# Nanobody design against a DUF402 protein

An arginine on a target loop stands out at this site, met by side chains from all three CDRs of the starting nanobody. It belongs to a DUF402 domain-containing protein from Chloroflexota. Every structure here is predicted, and every binding outcome is computed from those structures, not measured.

Target: MTARRWEPGDCITGRNIWGGRVFTAWPFLVVEDRGDLLAAVMPAGARWMRPTDLDGNDIRLPHGPWRLREDVWRGHGLVRVFIGGAAHSVLVFLGDGDVRRWYVNLEAPFRRTAIGLDTRDHHLDIVLTPDLRTATWKDEDELDDAVAFGSMTADEAATVRAEAARALHWIRRGDHPAIDGRWRMWRPPPHWRAPSLAPGWEVPPAPSRRETS

Starting nanobody: QVQLQESGGGLVQAGGSLRLSCTVSGRVYDDEIMGWFRQAAGKGREFVAAMFWDGISTYHTDSVKGRFTISKDSAKNTMYLQMNSLKPEDTAVYYCAHREYQGNYNSPSFYDNWGQGTQVTVSS

Folding the sequences together gives this model.
Amino acid sequence: MTARRWEPGDCITGRNIWGGRVFTAWPFLVVEDRGDLLAAVMPAGARWMRPTDLDGNDIRLPHGPWRLREDVWRGHGLVRVFIGGAAHSVLVFLGDGDVRRWYVNLEAPFRRTAIGLDTRDHHLDIVLTPDLRTATWKDEDELDDAVAFGSMTADEAATVRAEAARALHWIRRGDHPAIDGRWRMWRPPPHWRAPSLAPGWEVPPAPSRRETS
Amino acid sequence: QVQLQESGGGLVQAGGSLRLSCTVSGRVYDDEIMGWFRQAAGKGREFVAAMFWDGISTYHTDSVKGRFTISKDSAKNTMYLQMNSLKPEDTAVYYCAHREYQGNYNSPSFYDNWGQGTQVTVSS
């Protein structure tokens, strides 16, 4: 069966899935879908869901009881580029006259769904300056906490770090498909309205083997 | 990247006032978050106040509401914490911090850039 492709301007829902539950949900508008690359934007005004503990504090890992809370995205919008088979995506923070930063998020390779896509965060990021000259590794303590908590093995964490290094090498080589000069001046078309999360977003598909390991 | 430097700490009598400043080098976008945190001896960093850099949304922890006010001066690229009616339990090192990704304002683990801190000591 051919994987579903989306058209520019289509509304889709991205989700970070943890233990069969939605841990984060993003309403996107599709910018470009080439099958092996999916670029999508969360524009200003988009209502998205993120996890908090029961007292409303941000959480990074679901160590105790948690719930989703709604928030509203502000500013220029956030472009996210998913690459087929890659265990990372690139978040492009849009700026004025350039990108603000390139943000490599380590995550399970995205899986297409009837409403958009699912992934699972892997608790490691690399942040690059607009000129790509400086890279800062972020959230290594979160990855260590995931190992200590038992949600990730030391071997899995080593695989995540190896993917981060490979992604950075790919970017430095100059042919990473998400590192695209068009984003430096790009804005959502003015007639695109903020998307909503798709009906039924709260209930993910049954876990696959990759999601349970 | 954004660099942050606090100033304005010191020794003050209970009931007194101080104004902390956080000078920002680099650009903070209107949809990014700046915050104040504090750390008493032997304790973790705790949330005090935060604002979106558009100046519209501000937040304060309950124990400082009505006494502390977060604000900014865009021309000077500086954030402030006005602290009134100070109590001995406000004694701590105060840090300013910058969050590059939008989200909840009250968790120190999500902030990306931190100042070096400034000591506030409130004597009884």

Numbering runs sequentially along each chain, not by antibody convention, and residues are the binder's unless marked as the target's. CDR1 and CDR2 gather around that arginine, target R74, with CDR1 also reaching target R100. CDR3 extends from target W73 and F93 to the target's G56–R60 loop. Each variant is built on the reference, the best design so far.

## 1. Y29Q/F52D/S57E

Y29 in CDR1 lies against target G95 and R100, while F52 and S57 in CDR2 contact target R74. The edits are predicted to diminish binding sharply, and no reliable pose emerges. Removing two aromatic rings may cost more than added acids can repay.

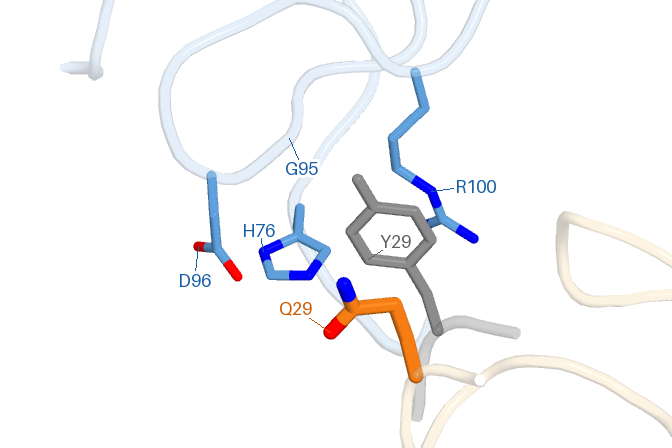
Y29Q is shown near target G95 and R100, with the old side chain gray, the new one orange and target residues blue. Throughout, dashed lines are the polar contacts of just the one model drawn; the text goes by what most predictions agree on, which may be fewer bonds.

## 2. D31L/E100Y

D31 in CDR1 forms a salt bridge with target R100, as E100 in CDR3 does with target R101. The predicted loss is large, with the binder's placement uncertain. Losing charge pairing is a plausible cause, though the two acids need not matter equally.

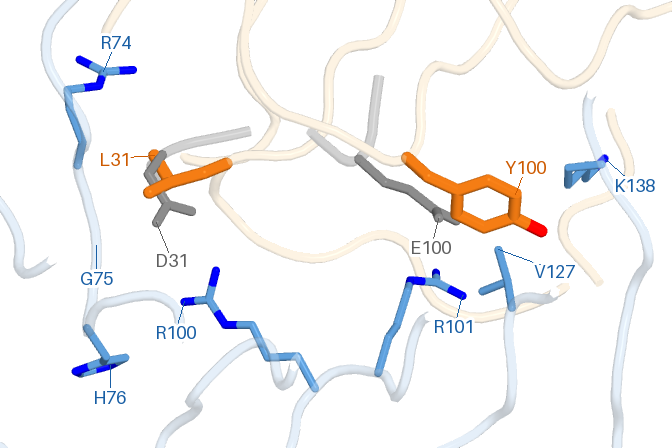
D31L/E100Y is shown with target R74, R100 and R101.

## 3. R27H/N104I

R27 in CDR1 pairs with target D96, and N104 in CDR3 hydrogen-bonds to target G56 and D58. Predicted affinity is lower. H27 has no lasting partner, while I104 rests against target R50, D58 and R69 but drops the bond to target G56. The added packing apparently cannot replace the polar contacts.

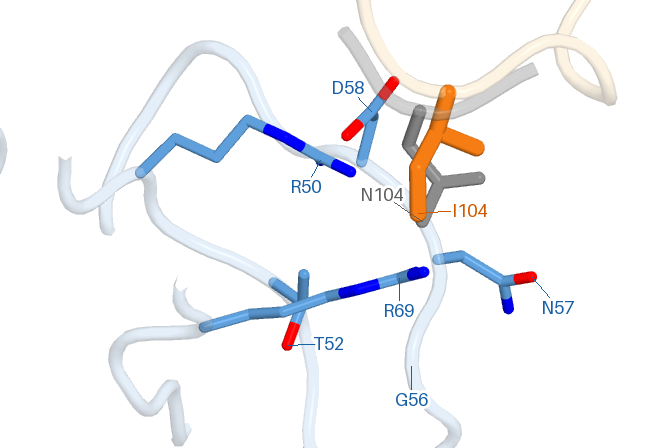
N104I is shown among target R50, G56, D58 and R69.

## 4. I56R/S107T

I56 in CDR2 has no consistent contact, and S107 in CDR3 grazes target D58. This pair is predicted to boost binding and becomes the reference. R56 remains unengaged, T107 brushes target N57 and D58, and the unedited R99 gains a salt bridge to target D58. The edited residues' own contacts do not explain the gain.

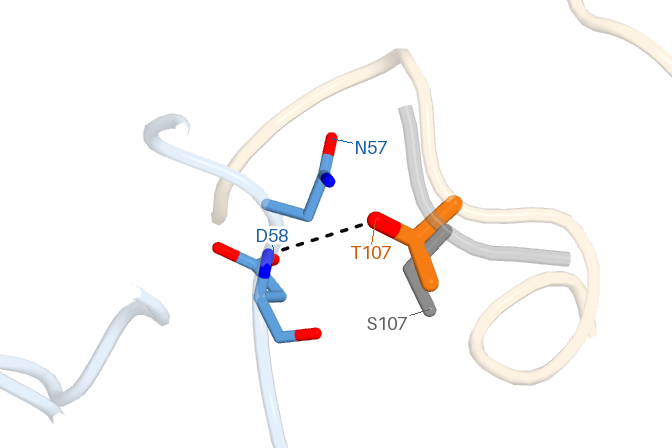
S107T is shown beside target N57 and D58.

## 5. D54S/N106D/F110V

D54 in CDR2 pairs with target R74. In CDR3, N106 hydrogen-bonds to target N57, and F110 covers target D58, I59 and R60. The result is a predicted loss. S54 disengages, D106 only skims target N57, and V110 makes just a backbone bond to target R60, while S109 loses its own. Any of these changes could contribute.

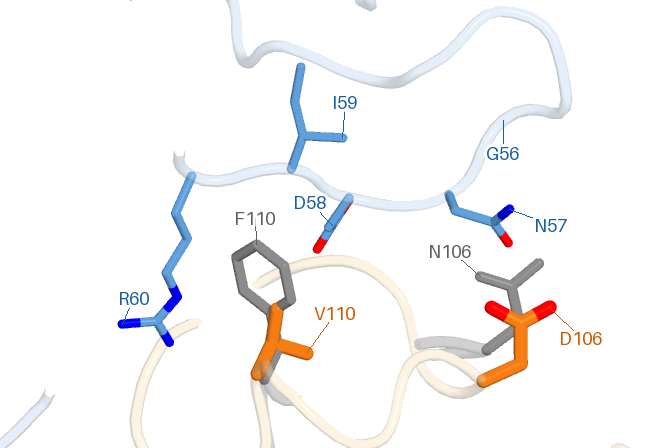
N106D/F110V is shown along target residues G56 to R60.

## 6. G103A/F110R

G103 in CDR3 lightly contacts target R50, D58 and D71, and F110 lies over target D58–R60. The edits are predicted to be damaging. A103 meets target W48 and R50, while R110 turns to pair with target D139 and E142. R99, N106 and S109 all lose bonds to the target loop, which probably outweighs the new salt bridges.

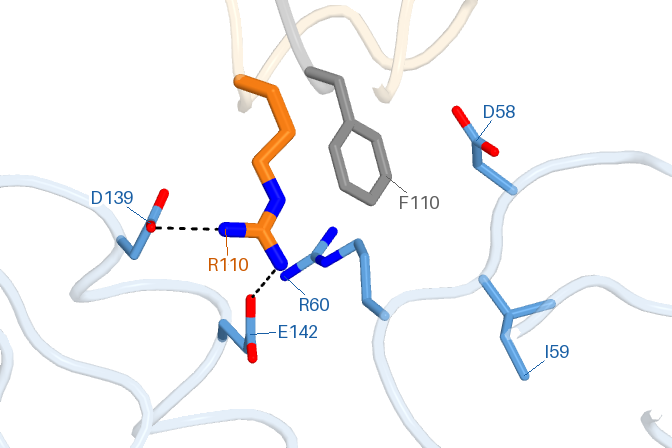
F110R is shown with target D58–R60, D139 and E142.

## 7. D31I/F52Y/Y101T

D31 pairs with target R100, F52 leans on target R74, and Y101 in CDR3 sits against target W73 and F93. Predicted affinity is far lower, without a dependable pose. The missing acid at 31 and missing ring at 101 are likelier causes than the conservative edit at 52.

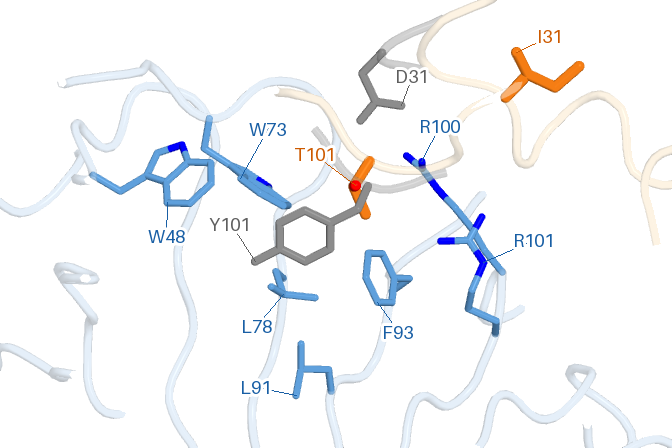
D31I/Y101T is laid onto the reference pose near target W73, F93 and R100.

## 8. F52L/D54R

F52 and D54 both engage target R74, through packing and a salt bridge respectively. A large predicted loss follows. L52 scarcely reaches that arginine, and R54 finds no stable partner. Charge repulsion and reduced packing are both plausible reasons.

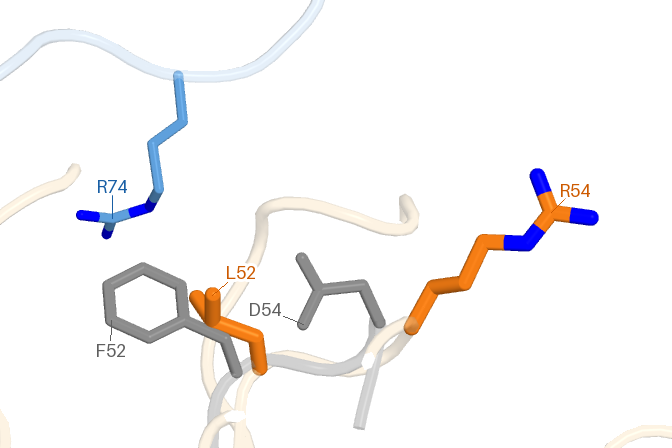
F52L/D54R is shown beside target R74.

## 9. F52Y/S109Y

F52 rests on target R74, and the backbone of S109 in CDR3 bonds to target R60. The combination is predicted to be advantageous and is carried forward. Y52 keeps the packing, and Y109 lies against target R60. New hydrogen bonds join N104 to target R50 and Y105 to target D58 and R69, although R99 loses its salt bridge. A resettled CDR3 may explain the gain.

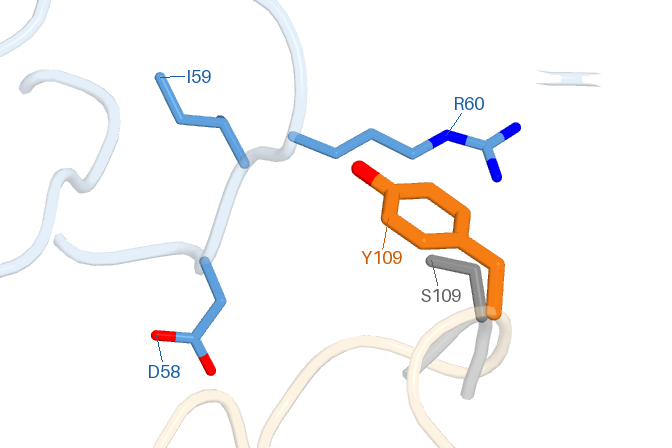
S109Y is shown with target D58, I59 and R60.

## 10. E100R/N104S/Y109S

In the reference, E100 bonds through its backbone to target R101, N104 contacts target R50 and D58, and Y109 leans on target R60. A predicted gain makes this variant the reference. Binder R100 keeps the backbone bond, S104 stays against target D58, and S109 recovers its bond to target R60. Y101 trades target W73 for target R101, Y103 and K138, perhaps a better fit, though no single edit can be credited.

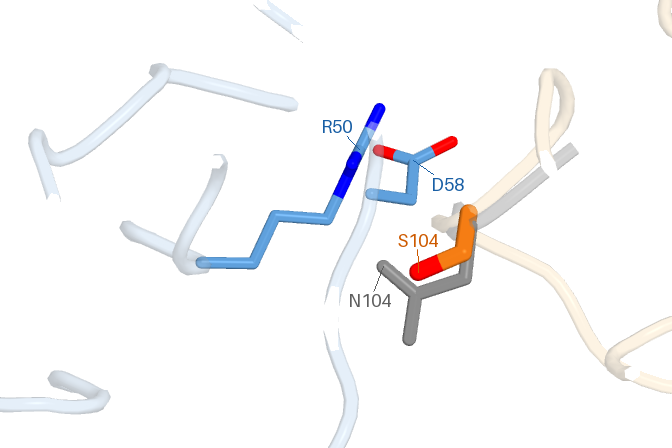
N104S is shown near target R50 and D58.

## 11. E32K/D54Q/Y105P

E32 in CDR1 pairs with target R100, D54 pairs with target R74, and Y105 in CDR3 bonds to target D58 and R69. The edits are predicted to be severely damaging, leaving the pose unresolved. Both acids disappear and proline cannot donate a backbone hydrogen bond, so several anchors may fail together.

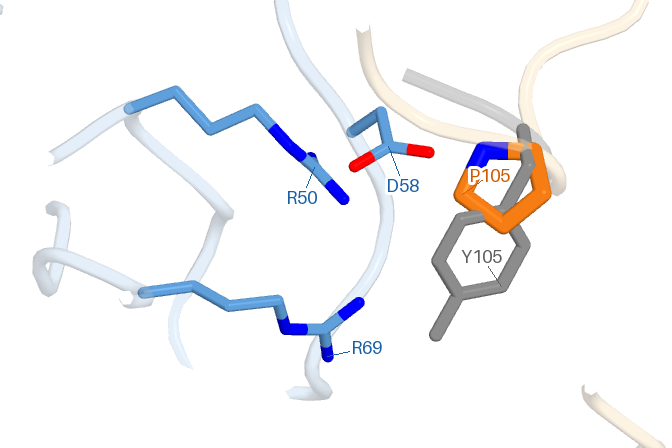
Y105P is laid onto the reference pose near target R50, D58 and R69.

## 12. D54K/Y105G

D54 supplies the salt bridge to target R74, and Y105 links target D58 and R69. Predicted affinity falls steeply. K54 holds no contact, and G105 only grazes target D58. Y52 also loses a hydrogen bond to target D71. Reversing the charge and removing the ring probably loosen two separate patches.

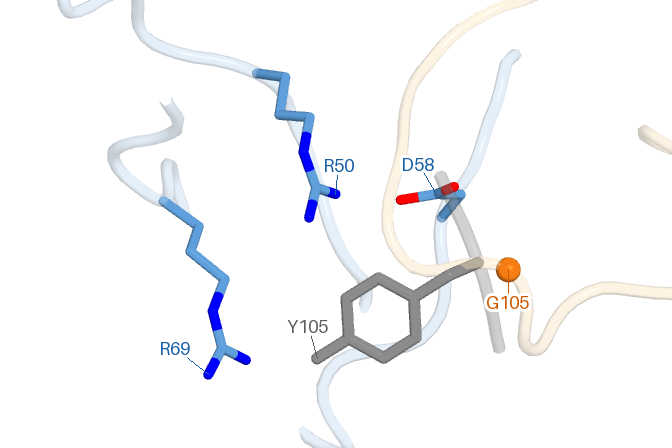
Y105G is shown with target R50, D58 and R69.

## 13. D31T/R100W/F110Y

D31 pairs with target R100, binder R100 bonds to target R101, and F110 spans target D58–R60. This variant is predicted to diminish binding greatly. W100 nestles against target F93, R101, Y103 and V127, but T31 exchanges the salt bridge for a hydrogen bond and Y110 touches only target R60. More aromatic contact seems insufficient to offset the disruption.

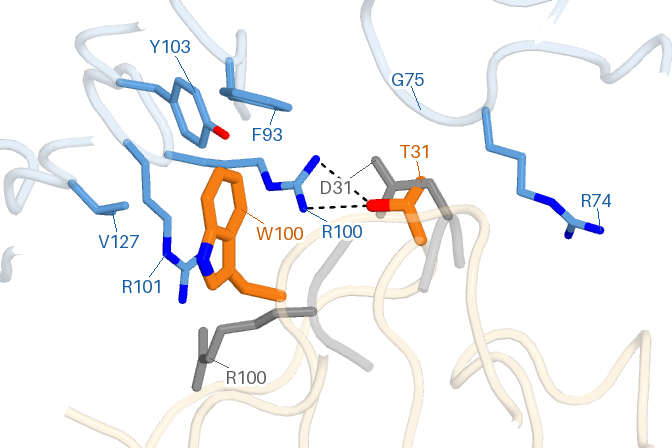
D31T/R100W is shown with target R74, F93, R100, R101 and Y103.

## 14. Y105Q/F110D

Y105 bonds to target D58 and R69, while F110 rests on target D58–R60. The predicted loss is again large, and no trustworthy pose results. Both rings may be needed around this loop, and target D58 could repel the new aspartate.

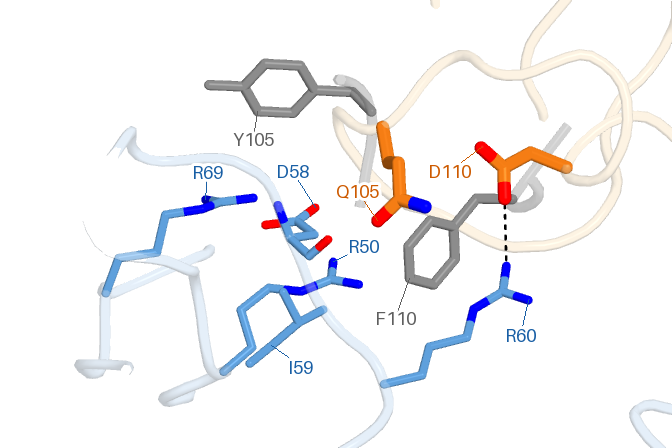
Y105Q/F110D is shown with target D58, I59, R60 and R69.

## 15. Y52Q/Y101Q

Y52 contacts target D71 and R74, and Y101 sits among target F93, R101, Y103 and K138. Predicted affinity is much lower, with no settled placement. Glutamine can hydrogen-bond, but presumably cannot replace tyrosine's broad, flat packing surface.

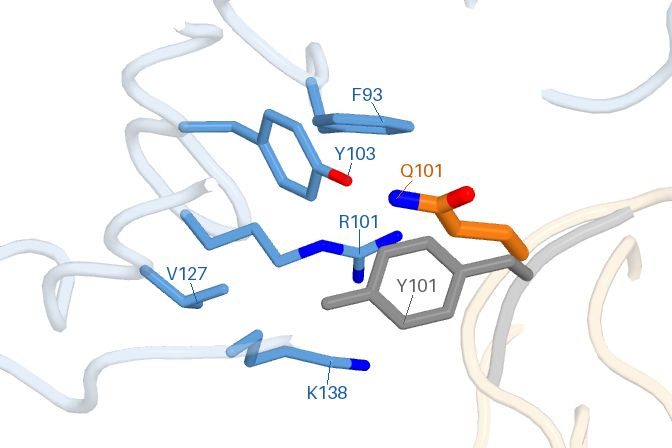
Y101Q is shown among target F93, R101, Y103 and K138.

## 16. Y52R/S104Y

Y52 bonds to target D71 and lies on target R74, while S104 touches target D58. The pair brings a heavy predicted loss and an uncertain pose. R52 may repel target R74, and Y104 may crowd the target loop.

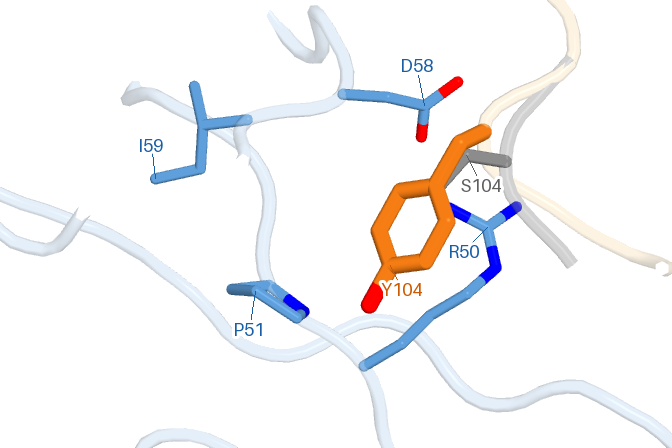
S104Y is laid onto the reference pose near target R50, P51, D58 and I59.

## 17. Q102G/Y105R

Q102 in CDR3 lies against target W73 and R74, bonding to the latter's backbone, and Y105 bonds to target D58 and R69. These edits are predicted to be highly damaging, and the pose is unreliable. Glycine may leave CDR3 too flexible, while R105 would face the positive charges of target R50 and R69.

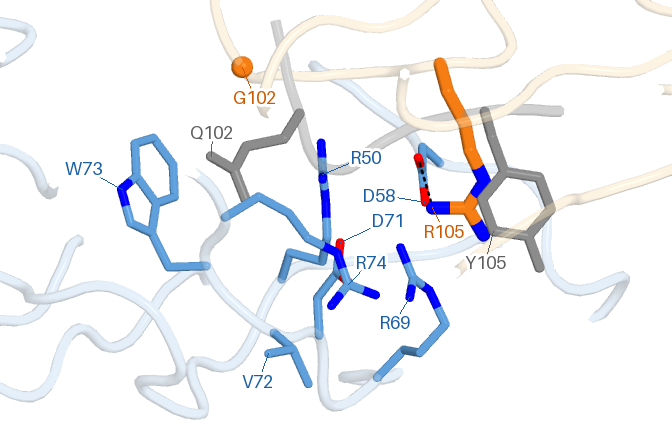
Q102G/Y105R is shown with target R50, D58, R69, W73 and R74.

## The resulting design

Variant 10 is the best overall, with predicted affinity far above the start. It carries F52Y/I56R/E100R/N104S/S107T, with position 109 back at serine.

Final nanobody: QVQLQESGGGLVQAGGSLRLSCTVSGRVYDDEIMGWFRQAAGKGREFVAAMYWDGRSTYHTDSVKGRFTISKDSAKNTMYLQMNSLKPEDTAVYYCAHRRYQGSYNTPSFYDNWGQGTQVTVSS

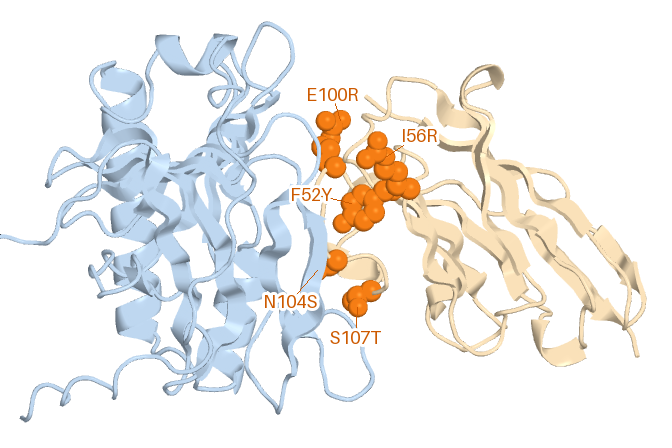
The final complex shows the target in pale blue, the binder in pale orange and side chains that differ from the start as orange spheres.

## What this target wants

Because the edits come in groups, preferences at single positions are inferences. The predictions favor acids at binder positions 31 and 32 facing target R100, and at 54 facing target R74. They also favor aromatic rings at 52 against target R74, at 101 beside target F93, at 105 near target R69, and at 110, preferably phenylalanine, over target D58–R60. Q102 and the small or polar S104, N106, T107 and S109 complete the modelled interface.

The target's many arginines do not call for acids everywhere: binder position 100 bonds through its backbone and accommodates arginine. The predictions argue against positive charge at 52 or 54, removing the acidic or aromatic anchors, and adding bulky rings at 100 or 104 at the expense of established contacts.